# A nanobody against a Rhodoplanes heme-binding protein

The target, a heme-binding protein from Rhodoplanes sp. Z2-YC6860: MKDCIMRSSSTAAAYLIATVALLQPAHAEPPQGVVMVRDLSLQLAKQIAQAALDHCRAQNFKVGVSVVDRGAHVLISIRDDGTAHHVIELAERKAYTARIFRQTTGQFVDRIISNPRSQGLKDTKGVLASLGGVPIKVGDDTIGSVGVSGAPGGQNDEDCAAAGVAKVADQLK

The starting nanobody: QVQLVESGGGLVQAGGSLRLSCAASGSISRGSMMGWYRQAPGKQRELVAAIINGRVIFYADSVKGRFTLSRDNAKNTVYLQMNSLKPEDTAVYYCNVNPGSEYWGQGTQVTVSS

Computed backbone of the complex, before any changes:
Amino acid sequence: MKDCIMRSSSTAAAYLIATVALLQPAHAEPPQGVVMVRDLSLQLAKQIAQAALDHCRAQNFKVGVSVVDRGAHVLISIRDDGTAHHVIELAERKAYTARIFRQTTGQFVDRIISNPRSQGLKDTKGVLASLGGVPIKVGDDTIGSVGVSGAPGGQNDEDCAAAGVAKVADQLK
Amino acid sequence: QVQLVESGGGLVQAGGSLRLSCAASGSISRGSMMGWYRQAPGKQRELVAAIINGRVIFYADSVKGRFTLSRDNAKNTVYLQMNSLKPEDTAVYYCNVNPGSEYWGQGTQVTVSS
């Protein structure tokens, strides 16, 4: 019965080796020299900006809109005809604020108002503690943001920004 | 880590109503968009209604005037009131935080019979 025993032993060993290879648990990978991150495309940034502008236009608000990527670099800024000169700078700073704090600028303002220990955050270069900025999130990941300025009251700006994000929600993958 | 549980689906006659619930346990990060999505057989998942920072910001055109999104802050729950239901509203309804999550729950089935 040598052949049955040797075949069983060899088959069991081969099966165990293959099983271990197929069932190898996830191991901690060694540190990598580069990381892969999700970032907002210009193609979506254009759609977000236009949708935010259109939402404001539907209410007769003339605004500037700025969309920034993961690094808070401007992908696109657009300004409606006849808007005040400074609306693009304000929209960019609202977008920047929403991107770096990963929250709406309304939530940031509320945080500043309700927590004295947070007051210094508004002094960060490029930050504007004013409603109108909305982060762009894919799952737990903030990949950019949109800022709006020029509507009467900052809540109207922020509603337009949020509408821009909602318009492309099905494409944020 | 937030966990979301959908409920309130069922079988209903055309013209009827259902109320879907999305109960969250745990913290929802600031700036998150909570949304109801639906997927009919053979179709892609679509955003139906969304809320950010306590404000309803979106309804799909096909549901405007019939569906109402609301939030109960005390229960950390988002509701979708669906009135005047049509057979075209038949789908699995999902609640999720932010678009593009890789992990979707089982959802809640809504079936509207004629």

The target's site includes a helix running from Q155 to D170, where acidic D159 lies near the small hydrophobic residues A162, A166 and A169. Nearby are a strand and loop at K137 to D140, a tail carrying L172, and a patch around T104 and Q107. The nanobody approaches with three binding loops: CDR1 starts at the Q107 patch, CDR2 spans that patch and the helix, and CDR3 lies by G139 and the tail.

Every structure and binding effect described here is a computed prediction, not a measurement. Numbering is sequential along each chain and follows no antibody scheme. Each design is compared with the parent sequence, the best one so far.

## CDR3 at the tail, CDR1 and CDR2 at the Q107 patch

P99F/G100W, in CDR3, is inferior by the score. In the parent, P99 and G100 make backbone hydrogen bonds to target G139 and L172. Both disappear as the nanobody shifts, leaving F99 against the helix and W100 against target K137. The aromatic packing apparently fails to repay those losses.

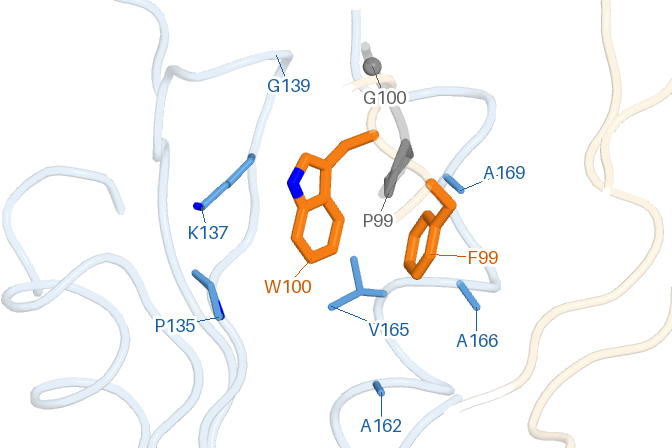
P99F/G100W near target K137, G139, V165, A166 and A169, with the old binder laid onto the new pose, old side chains in gray, new ones in orange and target residues in blue. In every panel, a dashed line is a polar contact in that particular model; the description keeps to bonds found in a majority of the models.

With R30I/G31P, in CDR1, computed binding goes down sharply. R30 originally rests on target Q103 and Q107 and has a backbone hydrogen bond to K137, while G31 has one to Q107. Neither replacement keeps a lasting contact, and the binder moves. Proline restricts the backbone and lacks an amide hydrogen, which may contribute.

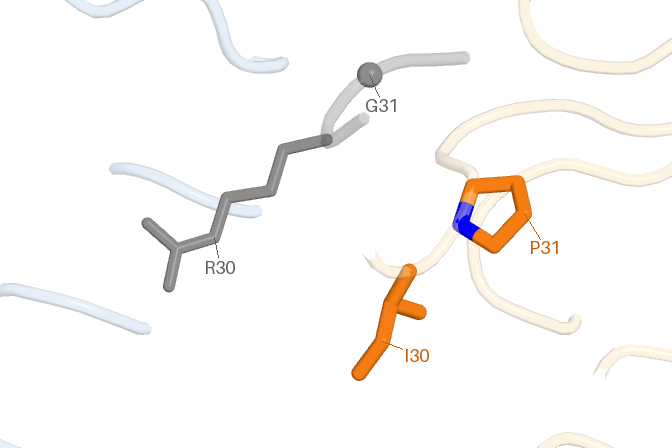
R30I/G31P, with the old binder laid onto the new pose and no target residue near enough to draw.

N53K/I57M/N98S is expected to be a much weaker binder. The parent's N53 hydrogen-bonds to target T104, I57 covers A162, and N98 bonds to the G139 backbone. The variant has no reliably predicted placement. Disturbing two polar anchors is a plausible cause, but the swaps cannot be judged separately.

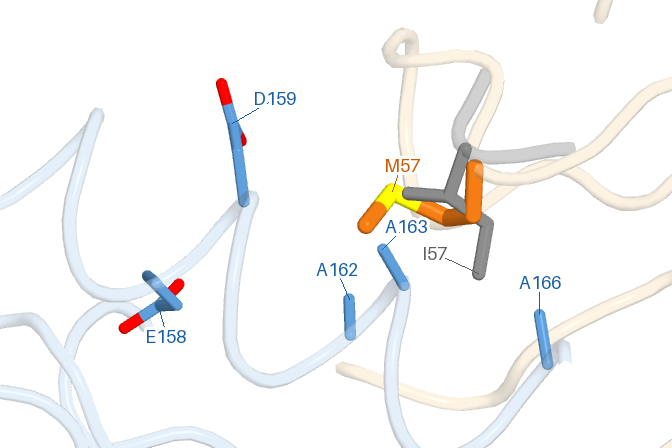
I57M overlaid on the parent's pose near target D159, A162 and A166.

R30T/F58Q/G100D touches all three loops and is far inferior by the score. It alters the contacts of R30 and G100 and puts a polar amide where F58 covers target A166. That exchange probably suits the hydrophobic surface poorly, though the new complex is too uncertain to confirm it.

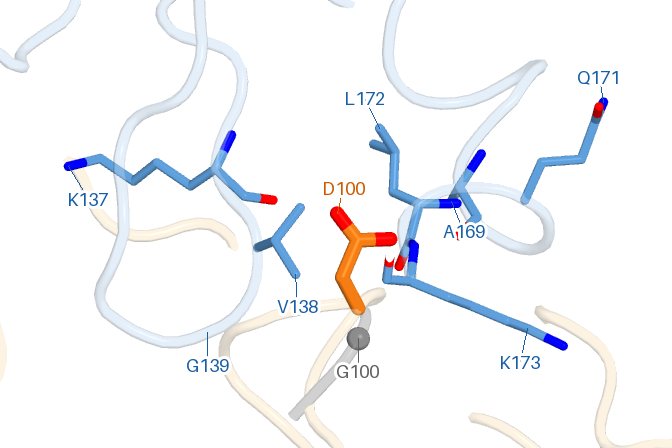
G100D overlaid on the parent's pose near target V138, L172 and K173.

For R30L/I52E, computed binding falls steeply. R30 loses its long charged side chain, and a carboxylate replaces the isoleucine lying against target T104. Burying an unpaired charge is generally costly, but no dependable pose shows whether that happens here.

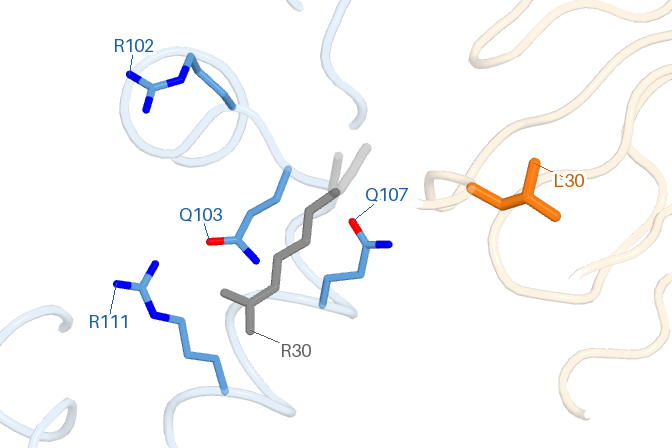
R30L overlaid on the parent's pose near target Q103, Q107 and R111.

S32Y/G100A gives an expected weaker binder. CDR1's S32 only grazes target K137, whereas Y32 hydrogen-bonds to it. However, A100 lacks glycine's backbone bond to target L172, and the shifted binder loses the R30 bond to K137. One new hydrogen bond need not mean a net gain.

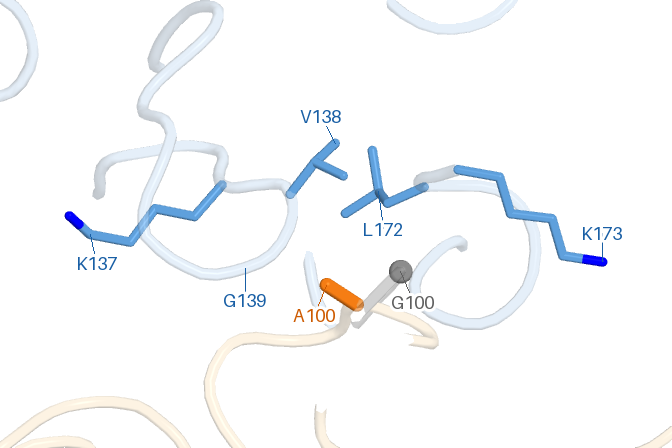
G100A beside target K137, V138, G139 and L172.

G100N alone leaves computed binding about level. N100 leans on target V138 in place of the L172 backbone bond, and P99 loses its bond to G139. Elsewhere, binder N53 gains a hydrogen bond to target Q107. The changes seem to cancel, and the parent stays.

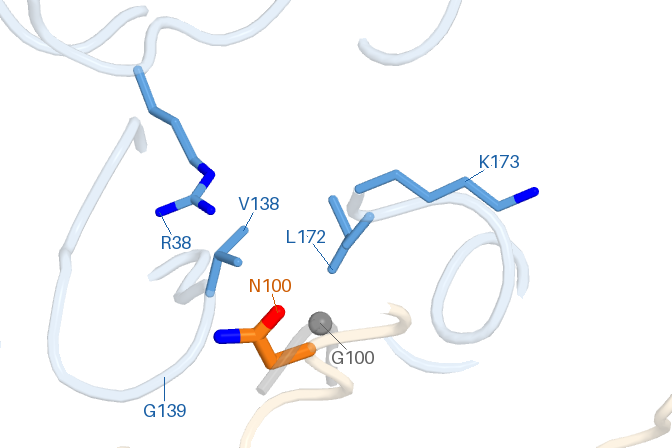
G100N beside target V138, G139 and L172.

R30N is likewise about even by the score. Asparagine preserves the packing on target Q103 and Q107 and the backbone bond to K137, so these do not require arginine. It also removes a positive charge near target R111, but binder N53 loses its bond to target T104, perhaps offsetting that relief. The swap is not kept.

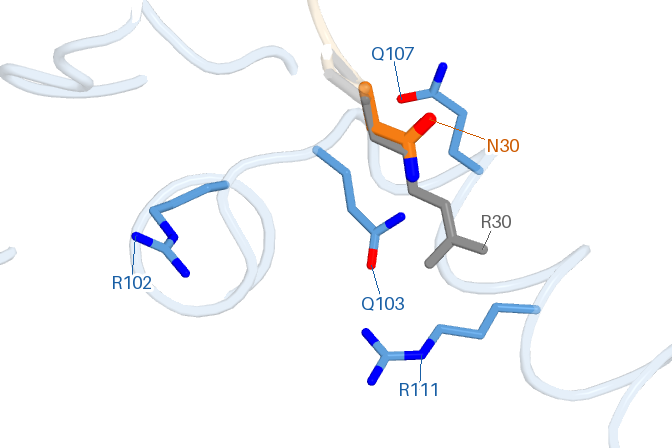
R30N beside target Q103, Q107 and R111.

## The G139 loop and the CDR2 face

N98W/P99T sends computed binding far down. Both original residues hydrogen-bond to the target's G139 backbone, and P99 also touches A169 and L172. The variant cannot be placed with confidence. A bulky indole and the loss of proline's rigidity may together distort CDR3.

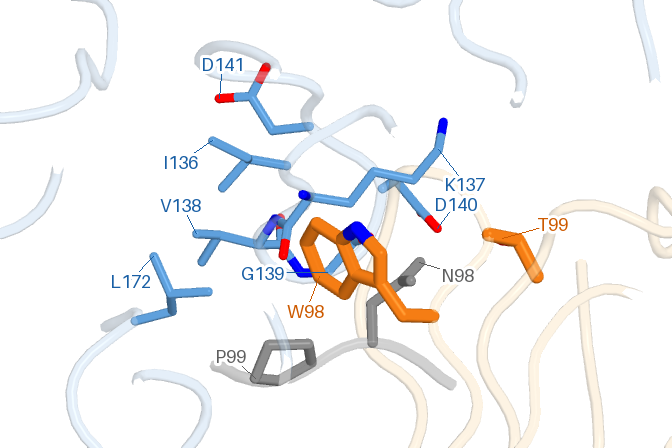
N98W/P99T overlaid on the parent's pose near target K137, G139 and L172.

R55S/F58L, in CDR2, is much inferior by the score. Serine cannot reproduce R55's salt bridge with target D159, and leucine offers less surface than F58 to A166. Either could matter, and there is no trustworthy pose to distinguish them.

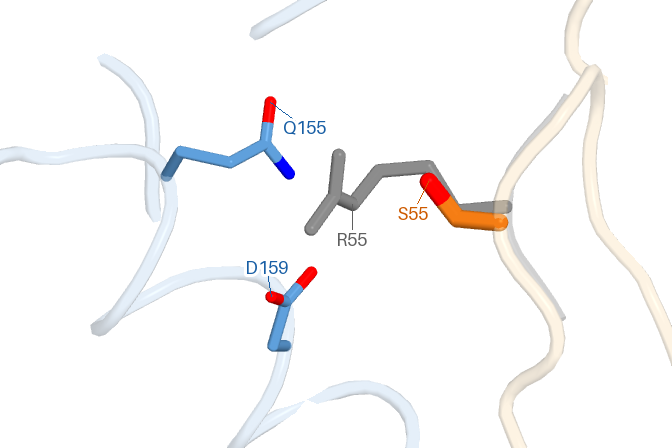
R55S overlaid on the parent's pose near target Q155 and D159.

I52T/N53I/S101V is expected to bind far more weakly. It shrinks one side chain resting on target T104 and removes the amide that hydrogen-bonds there, while S101 has only a glancing contact with target G139 to lose. The CDR2 swaps are thus plausible suspects, although the new arrangement is unresolved.

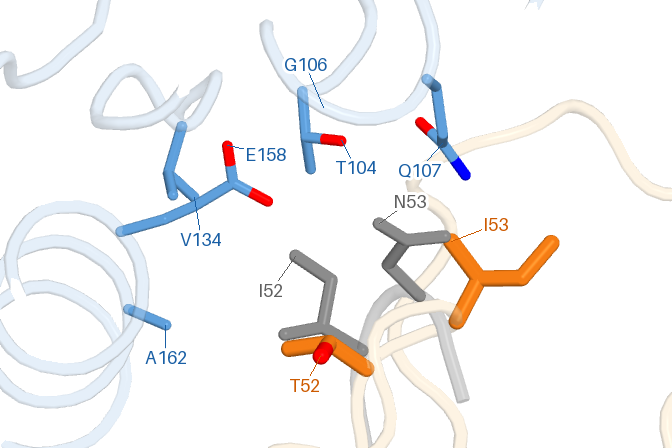
I52T/N53I overlaid on the parent's pose near target T104, Q107 and E158.

With S101W alone, computed binding goes down. Tryptophan finds no stable partner where serine brushes target G139. The binder shifts, and its R30 loses contact with target Q103 and K137. Even a peripheral CDR3 residue can therefore affect another loop.

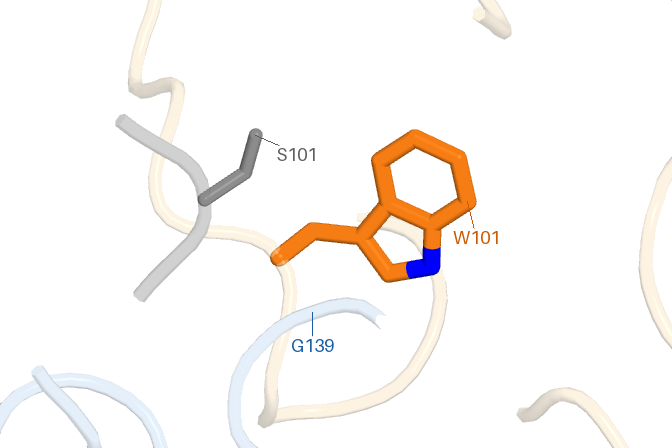
S101W beside target G139.

P99I is far inferior by the score. Proline supplies a backbone bond to target G139 and packing on A169 and L172, whereas isoleucine yields no convincing complex. Hydrophobicity alone is evidently insufficient here, and branching next to the backbone may fit the loop badly.

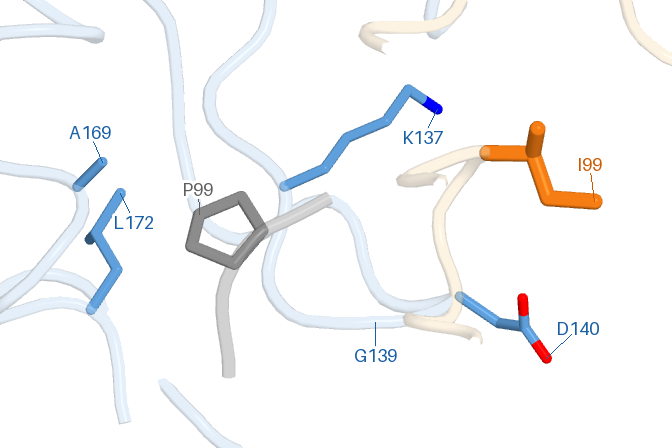
P99I overlaid on the parent's pose near target G139, A169 and L172.

## The alanine-rich helix and the neighboring strand

I57V is superior by the score and is carried forward. Valine, one carbon smaller, still covers target A162, and binder I52 moves from target T104 to join it. The smaller side chain may let CDR2 settle more snugly on the helix.

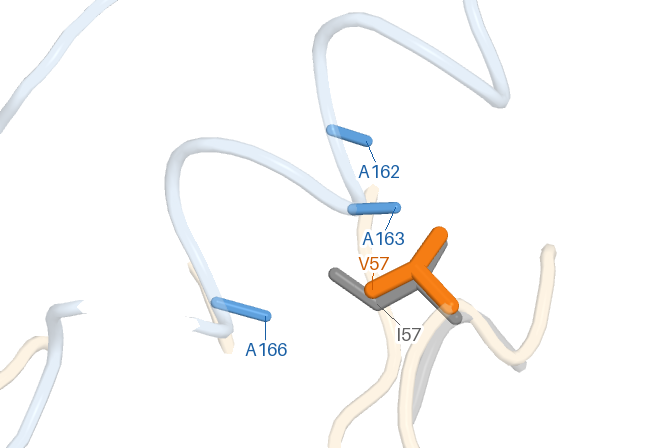
I57V beside target A162, A163 and A166.

With P99L/G100N, computed binding goes up, and both swaps enter the parent sequence. The old backbone bonds to target G139 and L172 give way as the binder repositions. L99 lies on target V165 and A166, while N100 touches G139 and hydrogen-bonds to D140. Binder R55 gains a bond to target N156, although R30 leaves the Q107 patch.

Leucine branches farther from the backbone than isoleucine or threonine and is smaller than phenylalanine, which may suit this spot. G100N alone made little difference earlier, but leucine is never tested alone, so the gain may depend on the pair or on V57.

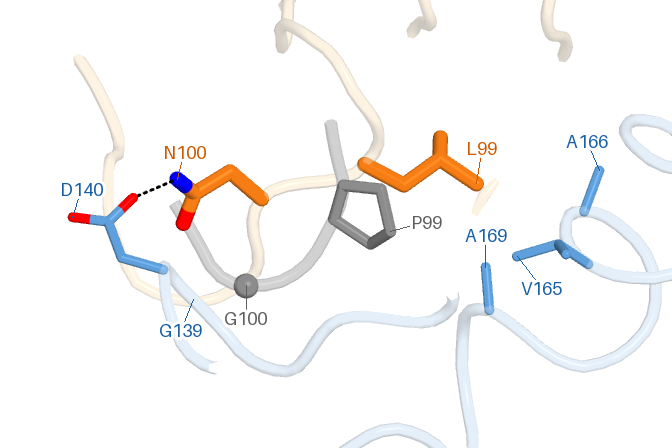
P99L/G100N near target G139, D140, V165 and A166, with the old binder laid onto the new pose.

R55S/L99Y is expected to be a far weaker binder and is dropped. S55 loses both the salt bridge to target D159 and the hydrogen bond to N156. Y99 touches target V165 and A169 in a shifted pose, and framework L47 loses its backbone bond to target D170. Both designs containing R55S fare badly, suggesting that the arginine matters, though neither isolates it.

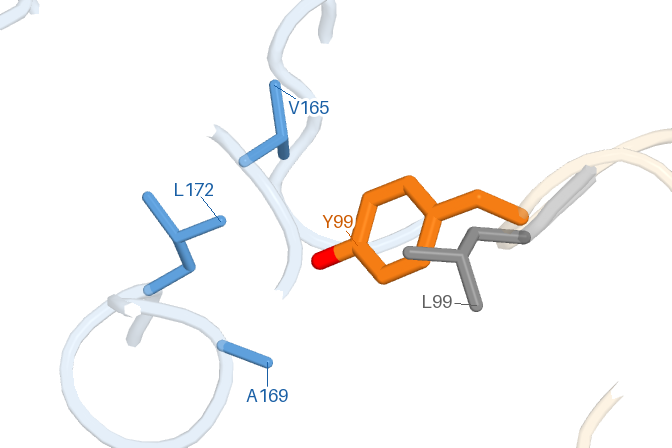
L99Y near target V165, A169 and L172, with the old binder laid onto the new pose.

M33I/S101P/E102H is superior by the score, and all three swaps are kept. In CDR1, I33 retains methionine's contact with target A162. P101 turns serine's faint contacts into packing on target V138, L172 and K173. H102 gives up glutamate's salt bridge with target R38 but rests on V138 and hydrogen-bonds to the G139 backbone, as N100 now does too. Proline may steady CDR3 in this shape, although the credit belongs to the set.

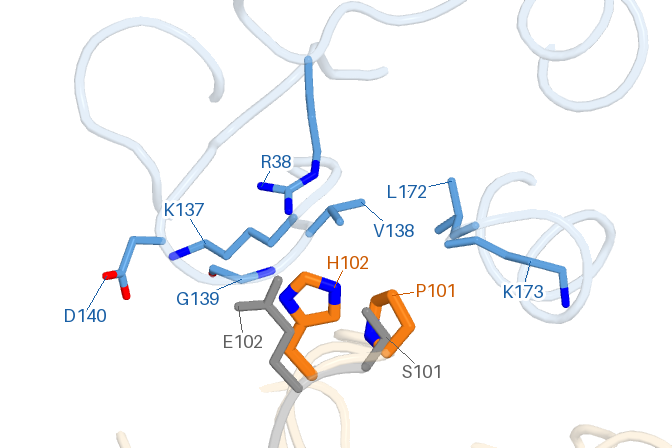
S101P/E102H beside target R38, V138, G139, L172 and K173.

## The interface as a whole

The best design combines M33I/I57V/P99L/G100N/S101P/E102H. It is expected to be a much stronger binder than the starting nanobody, and its interface is predicted with confidence.

Its sequence: QVQLVESGGGLVQAGGSLRLSCAASGSISRGSIMGWYRQAPGKQRELVAAIINGRVVFYADSVKGRFTLSRDNAKNTVYLQMNSLKPEDTAVYYCNVNLNPHYWGQGTQVTVSS

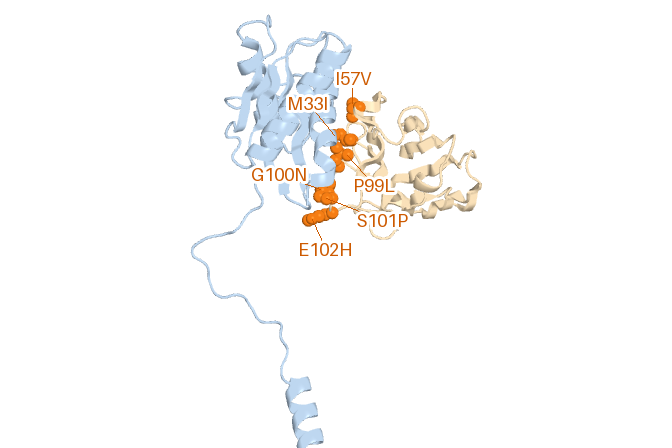
The whole final complex, with the target in pale blue, the binder in pale orange and the side chains that differ from the start as orange spheres.

Along the target's helix, the predictions favor hydrophobic side chains of fitting size. Binder I33, I52 and V57 gather on target A162, while F58, L99 and framework L47 cover the stretch from V165 to A169. The helix's polar end calls for polar partners: binder R55 for target D159 and N156, and N53 for Q155 and E158. At target Q107, the small hydroxyl-bearing binder residues S29 and S32 supply hydrogen bonds.

At the strand and tail, the predictions favor proline at binder position 101, flanked by N100 and H102 bonding to the target's G139 backbone, with binder Y103 reaching D140.

They disfavor isoleucine at binder position 99 and tryptophan at 101, each tested alone. Less certainly, since the evidence comes from combined swaps, they argue against aromatic rings at 98 to 100, proline at 31, polar replacements for I52 or F58, and giving up N53 or R55.